Designing an antibody Fv against a gamma-glutamylcyclotransferase AIG2-like domain-containing protein

Target: MFAIVYGTLKQGHSNNGILKNSKFVVGGVVRGFKLYYAGFPVAAPSEGDCIKVEVWDIGNPENDKTATETLQRLDWLEGYREDAPDGSMYLRKPVTVFTDDGGRVEGQMYVGNSRSWRDFKAMREMGKDETGIYQWP

Starting Fv, numbered sequentially along each chain: VH: QVQLVQSGAEVKKPGSSVKVSCKASGYTFTDYFINWVRQAPGQGLEWMGEILPGYDQLYYNEKFKAKATITADKSTSTAYMELSSLRSEDTAVYYCARIDVRGHPVMDYWGQGTTVTVSS VL: DIQMTQSPSSLSASVGDRVTITCRASQDIFPFLNWYQQKPGKAPKLLIYYADNLQSGVPSRFSGSGSGTDFTFTISSLQPEDIATYFCQQNFGATPTFGGGTKVEIK

Here is the predicted structure of the unmutated complex.
Amino acid sequence: MFAIVYGTLKQGHSNNGILKNSKFVVGGVVRGFKLYYAGFPVAAPSEGDCIKVEVWDIGNPENDKTATETLQRLDWLEGYREDAPDGSMYLRKPVTVFTDDGGRVEGQMYVGNSRSWRDFKAMREMGKDETGIYQWP
Amino acid sequence: QVQLVQSGAEVKKPGSSVKVSCKASGYTFTDYFINWVRQAPGQGLEWMGEILPGYDQLYYNEKFKAKATITADKSTSTAYMELSSLRSEDTAVYYCARIDVRGHPVMDYWGQGTTVTVSS
Amino acid sequence: DIQMTQSPSSLSASVGDRVTITCRASQDIFPFLNWYQQKPGKAPKLLIYYADNLQSGVPSRFSGSGSGTDFTFTISSLQPEDIATYFCQQNFGATPTFGGGTKVEIK
Repeated sequence: MFAIVYGTLKQGHSNNGILKNSKFVVGGVVRGFKLYYAGFPVAAPSEGDCIKVEVWDIGNPENDKTATETLQRLDWLEGYREDAPDGSMYLRKPVTVFTDDGGRVEGQMYVGNSRSWRDFKAMREMGKDETGIYQWP
Repeated sequence: QVQLVQSGAEVKKPGSSVKVSCKASGYTFTDYFINWVRQAPGQGLEWMGEILPGYDQLYYNEKFKAKATITADKSTSTAYMELSSLRSEDTAVYYCARIDVRGHPVMDYWGQGTTVTVSS
Repeated sequence: DIQMTQSPSSLSASVGDRVTITCRASQDIFPFLNWYQQKPGKAPKLLIYYADNLQSGVPSRFSGSGSGTDFTFTISSLQPEDIATYFCQQNFGATPTFGGGTKVEIK
């Protein structure tokens, strides 16, 4: 399973330690999203926009105890409840990453739950980099 | 040791402008937001806006968008806030504060404050 | 804007007392609430972030709790150096907003 991260889980950021038993694979972009923030970055659907991401290999949560623990810690950090997703702070969603080496990978990304973040327009929007891509520094 | 050192107190007439500086040291200036917060005499705190000098990122509280202009000079590690068309209600202490986007994004270090007094 | 209603506006307590201050948000802000201490003539100082996380170097007598709309700040045993005004601040909305403050004095 690839975990797709764009905020405080990135290398050199406060929550990256959750990925201590995981491997950084490659950087890339995810299409169809922009970044808002309110203390933390929040990815929200936005046609025509892109966000900068990192791809992390966490192993196979179906049959590896370490990978299961990593996924559980990610879900706990993001407030994702698989048994009650409507009450979650973030939702874990499948996404396609267009990798920096010109490839593609499928992974899981935590995106803002519109039921929890009442109105993304009421939040601060991150600026784009010089290539027009949203990025959490 | 992280420091934010602000410019000295200002006494201004109504209709004039003032530019408050906030010089940062002890960290990489371009990696951190600088926020501006005001405190009118005997009042609470109001967030005015922020700048991320390493990125072309600037956001204002709508209340202050016509009053304040926030800038930064990367070469001197200094943030600025200019207040225009000063009125007596602009009398306040103005603080700058840092946010660490890589740590916990909270205002962890504050400048000493700059008192701006607007009187005729 | 998200309004933060802080109470009480002032309080007076003895050294060693437990002090409790509350903030109520006008909408759900999850745990995105910080607590600051401001001594007279000084800049605010961060004590607690995300409702219940103690900032590095802050004494353990300070604590916070809550989520959603109702938040509590506690000083477990008031000390003379704790004379200050305390502010809550939400960082969920587009515009961070502060509570009105609570002035804490020693009897």

All structures and binding effects here are computed predictions, not measurements.

1. Problem: What consequence does VH V101P have for predicted binding? Solution: Binding becomes stronger. In CDR-H3, proline keeps valine's backbone hydrogen bond and packing with target W136 and also reaches P137, although VL F32 loses target W117. The rigid ring may steady the loop against this nonpolar pair. The swap is kept.

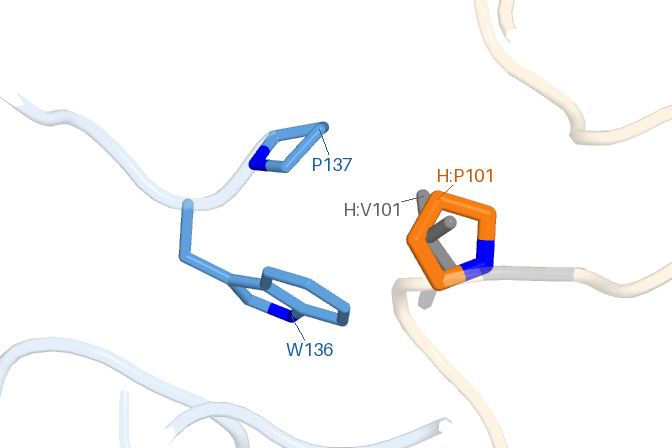
VH V101P beside target W136 and P137, with the old side chain gray, the new one orange and target residues blue. Dashes in these pictures mark polar contacts in a single prediction; the text counts only contacts that most of the models share.

2. Problem: Do VH F33L and E50D make the modelled association less stable? Solution: Yes, much less stable. F33 in CDR-H1 lies against target Y37 and W136, while E50 in CDR-H2 hydrogen-bonds to target Y37 and forms a salt bridge with R124. The mutant cannot be placed reliably on the target. Both new side chains may be too short, but their effects cannot be separated. Neither is kept.

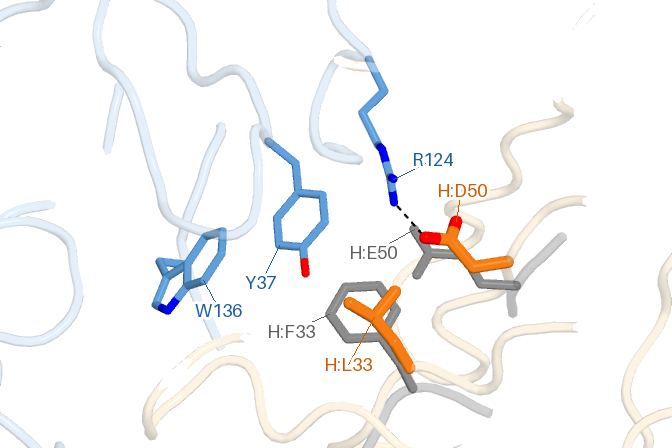
VH F33L and E50D with target Y37, R124 and W136.

3. Problem: What happens to predicted binding when the binder carries VH P105L and VL Y50R? Solution: Binding improves. In CDR-H3, proline touches only target G39, whereas leucine also reaches F40 and W136, plausibly filling nonpolar space. In CDR-L2, Y50 has no lasting contact and arginine only grazes target N15 and L77. VL N91 gains packing and a backbone hydrogen bond with target G39. The swaps share the credit and are both kept.

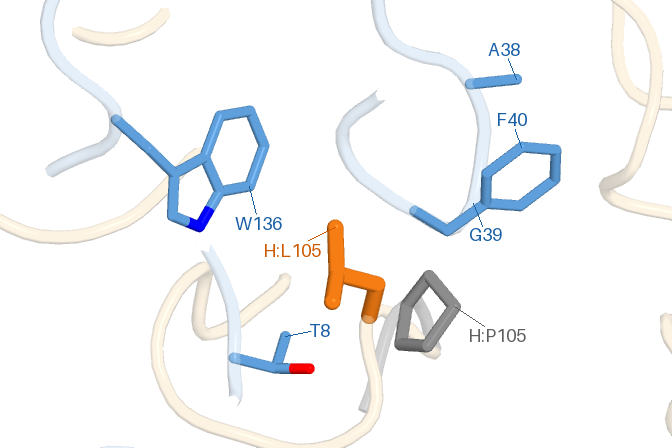
VH P105L with target A38, G39, F40 and W136.

4. Problem: Predicted gain, loss or no change from VL P31Y? Solution: Essentially no change. This CDR-L1 proline makes no consistent contact. Tyrosine rests against target L77 and M89 and hydrogen-bonds to the L77 backbone, yet these additions bring no clear benefit. The running best stands.

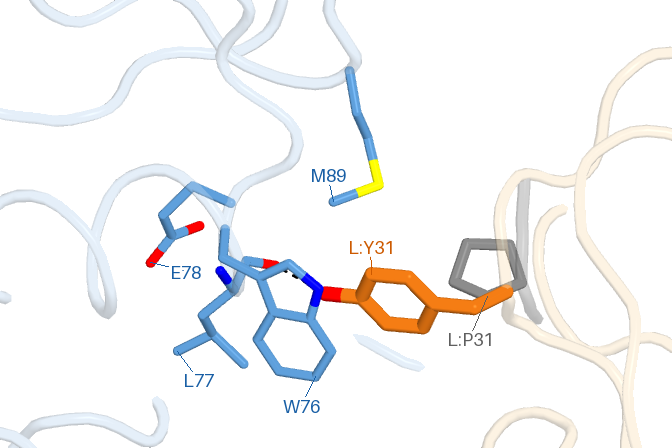
VL P31Y with target W76, L77, E78 and M89.

5. Problem: Is the VH F33L and L105P mutant a predicted improvement over the running best? Solution: No, it is a large step backward. The swaps remove the aromatic ring beside target Y37 and W136 and the leucine against G39, F40 and W136, and no trustworthy binding arrangement emerges. Earlier designs dock with P105, so suspicion falls on F33L, which is shared with mutant 2. Both swaps are dropped.

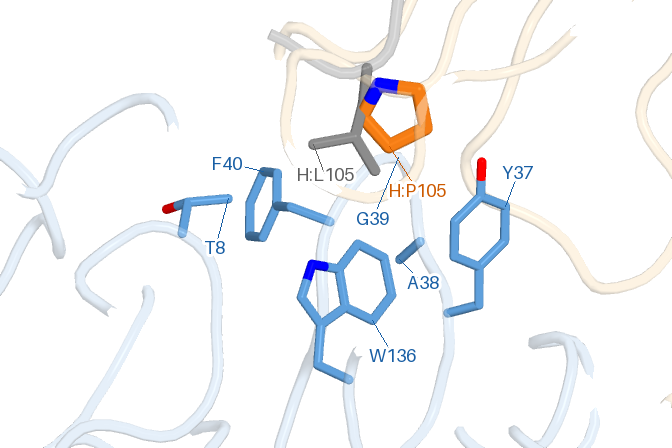
VH L105P with target Y37, G39, F40 and W136.

6. Problem: What consequence do VH L52V and VL F32I have for predicted binding? Solution: Binding becomes stronger. In CDR-L1, isoleucine covers target F40 and M89 as phenylalanine does. Position 52 in CDR-H2 stays marginal, brushing target Y37 and M126 instead of M126 and P137. VH F33 gains target M126, and VH Y55 gains target G127 and a hydrogen bond to the Q135 backbone, while VL A94 loses target M123. The smaller side chains may let their neighbours settle closer. Both are kept.

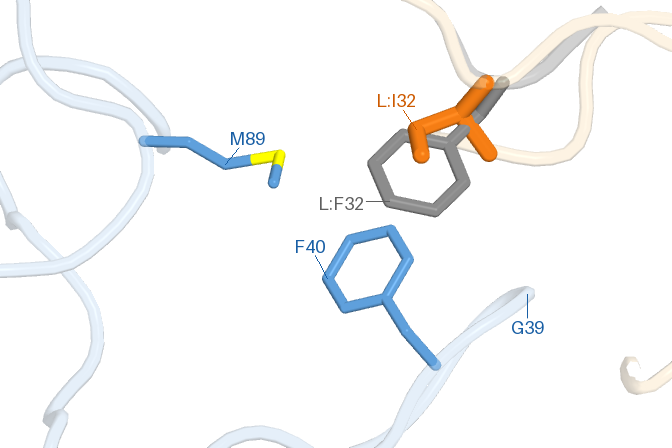
VL F32I with target G39, F40 and M89.

7. Problem: Do VH Q57V and VL P31Y make the modelled association less stable? Solution: No, stability is about the same. In CDR-H2, Q57 hydrogen-bonds to the backbone of target E125 and G127 and touches M126. Valine has no polar side chain and scarcely reaches this loop. VL Y31 again binds the target L77 backbone, now lying against F40, L77 and M89, and VL R50 and N91 gain hydrogen bonds to target N15 and R124, respectively. Gains may offset losses. Neither swap is kept.

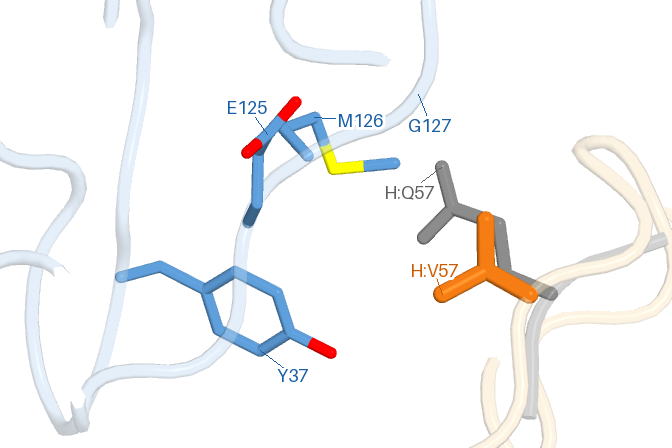
VH Q57V with target E125, M126 and G127.

8. Problem: What happens to predicted binding when the binder carries VH Y55E and VL R50F? Solution: Binding deteriorates. In CDR-H2, Y55 spreads over target M126, G127, K128 and P137 and hydrogen-bonds to the Q135 backbone. Glutamate only skims that surface, and VH Q57 loses its hold on target E125 and M126. VL F50 gains packing with target F40. Losing the broad tyrosine ring is the likelier cause, though it is not isolated. The running best stands.

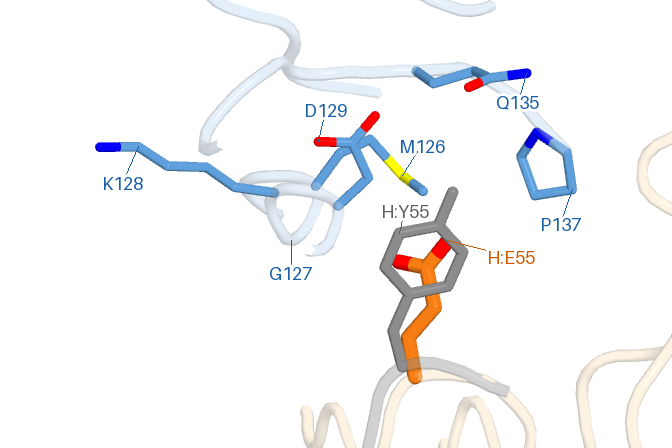
VH Y55E with target M126, G127, K128, Q135 and P137.

9. Problem: Predicted gain, loss or no change from VH Y59W and L105D? Solution: A large loss. In CDR-H2, tryptophan keeps tyrosine's packing with target Y37, R124 and E125 and adds M126, but gives up the hydrogen bond to the E125 backbone. Aspartate at 105 trades target W136 for F40, and VL N91 loses target G39. A charge in this nonpolar spot is probably costly, though either swap could contribute. Both are dropped.

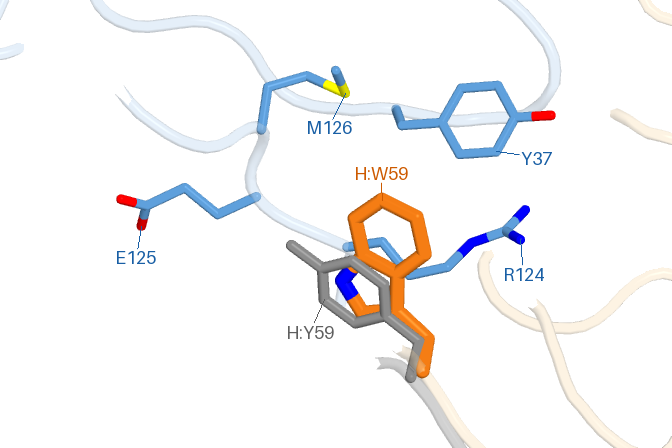
VH Y59W with target Y37, R124, E125 and M126.

10. Problem: Is the VH R102K and VL N91D mutant a predicted improvement over the running best? Solution: No, it is on par. In CDR-H3, lysine keeps arginine's charge, its packing with target H13 and its backbone hydrogen bond to S14, and adds P137. In CDR-L3, aspartate keeps asparagine's contacts with target G39, adding another hydrogen bond there and a salt bridge to R124. The cost of stripping water from the new charge may cancel those gains. Neither swap is kept.

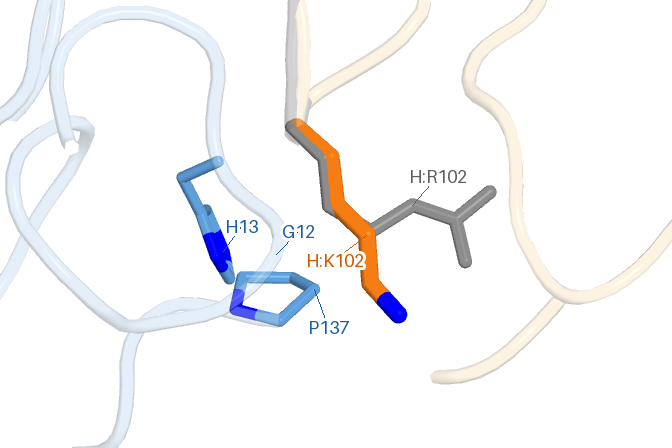
VH R102K with target G12, H13 and P137.

11. Problem: What consequence do VL F30M and N91L have for predicted binding? Solution: Binding becomes weaker. In CDR-L1, F30 covers target S88, M89 and S116, whereas methionine retains only M89. Leucine at 91 keeps the backbone hydrogen bond to target G39 but loses the packing. Both sites seem to fit less closely, and both swaps are dropped.

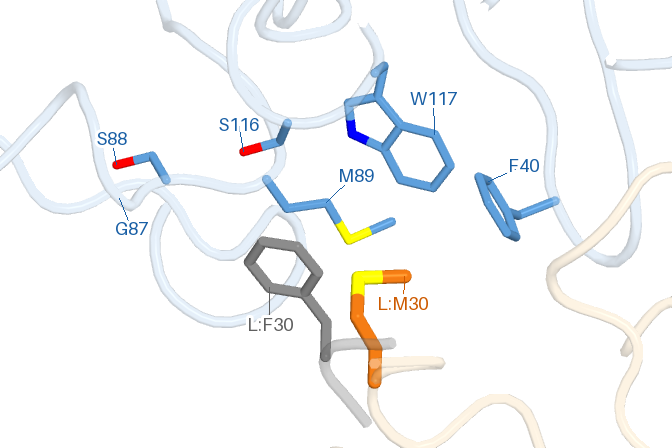
VL F30M with target S88, M89 and S116.

12. Problem: Do VH Y59M and G103H make the modelled association less stable? Solution: Yes, far less stable. Methionine touches only target R124, losing tyrosine's contacts with Y37 and E125, including the hydrogen bond. In CDR-H3, histidine leans on target S14 but loses glycine's backbone hydrogen bond to it, although VH R102 gains one. The loop may need glycine's flexibility, but the blame cannot be divided. The running best stands.

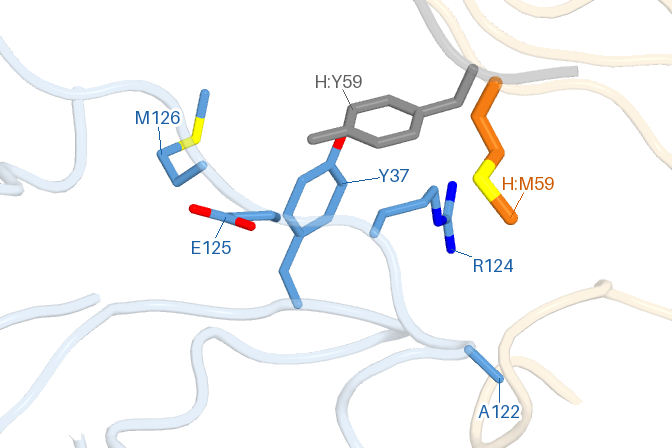
VH Y59M with target Y37, R124 and E125.

13. Problem: What happens to predicted binding when the binder carries VH P101V and VL R50Y? Solution: Binding deteriorates sharply. Both swaps restore starting residues. Valine keeps the backbone hydrogen bond to target W136 but loses proline's packing with W136 and P137. Tyrosine reaches target F40, where arginine only brushes W76 and L77. The result agrees with the benefit of proline in mutant 1, though VL position 50 may also matter. Neither swap is kept.

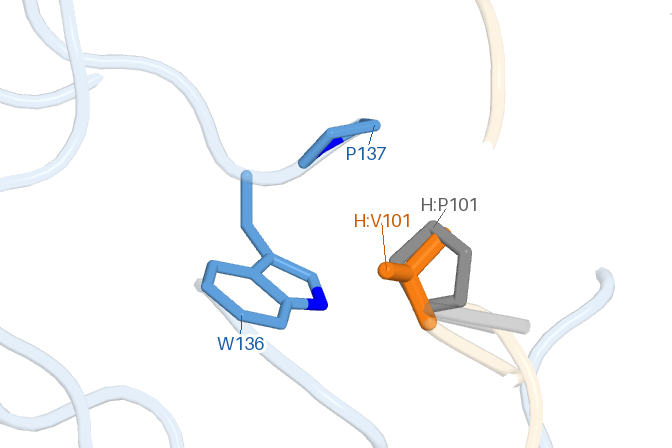
VH P101V with target W136 and P137.

14. Problem: Predicted gain, loss or no change from VH F33I? Solution: A loss. Phenylalanine spans target Y37, M126, W136 and P137, while isoleucine hardly reaches Y37, and VH Y59 loses that residue too. Together with the F33L mutants, this lone swap suggests that the site needs a broad aromatic ring rather than just a hydrophobic side chain. F33 stays.

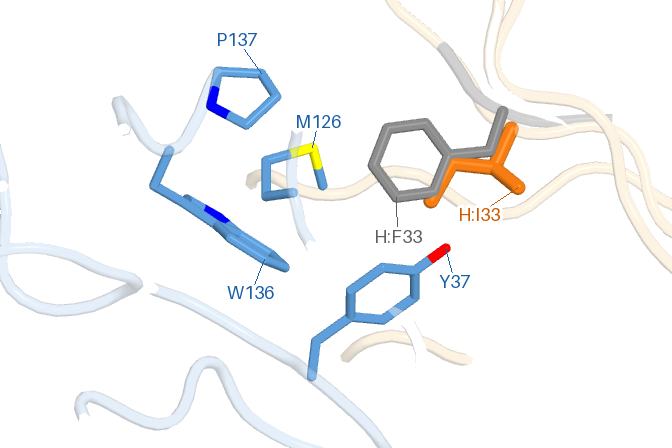
VH F33I with target Y37, M126, W136 and P137.

15. Problem: Is the VH R102L mutant a predicted improvement over the running best? Solution: No, it is a step backward. Leucine keeps both the packing with target H13 and the backbone hydrogen bond to S14, so the contacts do not explain the loss. Since lysine is tolerated in mutant 10, a long, positively charged side chain may be preferred. R102 stays.

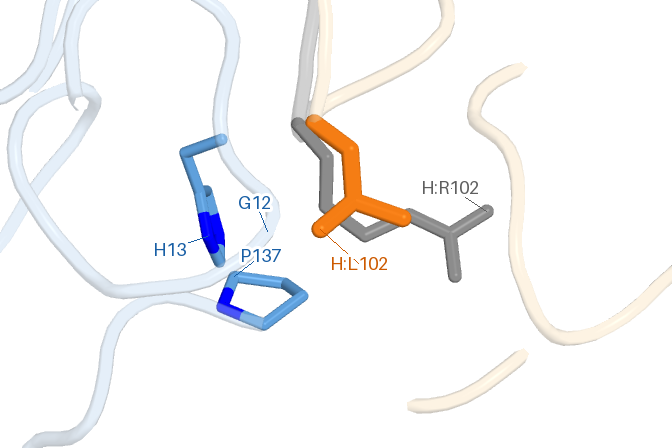
VH R102L with target G12, H13 and P137.

The best design overall is mutant 6, carrying VH L52V, V101P and P105L with VL F32I and Y50R. Its interface is modelled with confidence, and it is predicted to bind far better than the starting Fv.

Final design: VH: QVQLVQSGAEVKKPGSSVKVSCKASGYTFTDYFINWVRQAPGQGLEWMGEIVPGYDQLYYNEKFKAKATITADKSTSTAYMELSSLRSEDTAVYYCARIDPRGHLVMDYWGQGTTVTVSS VL: DIQMTQSPSSLSASVGDRVTITCRASQDIFPILNWYQQKPGKAPKLLIYRADNLQSGVPSRFSGSGSGTDFTFTISSLQPEDIATYFCQQNFGATPTFGGGTKVEIK

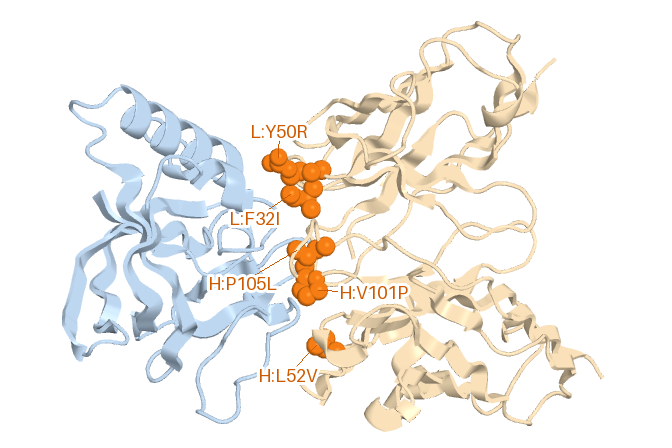
The final complex, with the target pale blue, the binder pale orange and side chains that differ from the start as orange spheres.

The predictions favor a binder that covers the target's Y37, M126, W136 and P137 patch with phenylalanine at VH 33 and proline at VH 101. Beside it, they favor tyrosines at VH 55 and 59, which combine packing with hydrogen bonds to the target backbone, and VH E50 paired with target Y37 and R124. In CDR-H3, the preferred designs have a basic residue at 102 and glycine at 103 against target H13 and S14, and leucine at 105 against target G39 and W136. On VL, they have F30 and I32 around target M89, with a small polar residue at 91 beside target G39. VH V52 and VL R50 arrive with gains but make little contact themselves.

The clearest things to avoid are branched aliphatic residues at VH 33 and leucine at VH 102. Evidence from paired swaps also argues against acidic residues at VH 55 or 105, bulk at VH 103, and replacing VH Y59 or VL F30. Extra contacts alone, as with VL Y31, do not guarantee stronger predicted binding.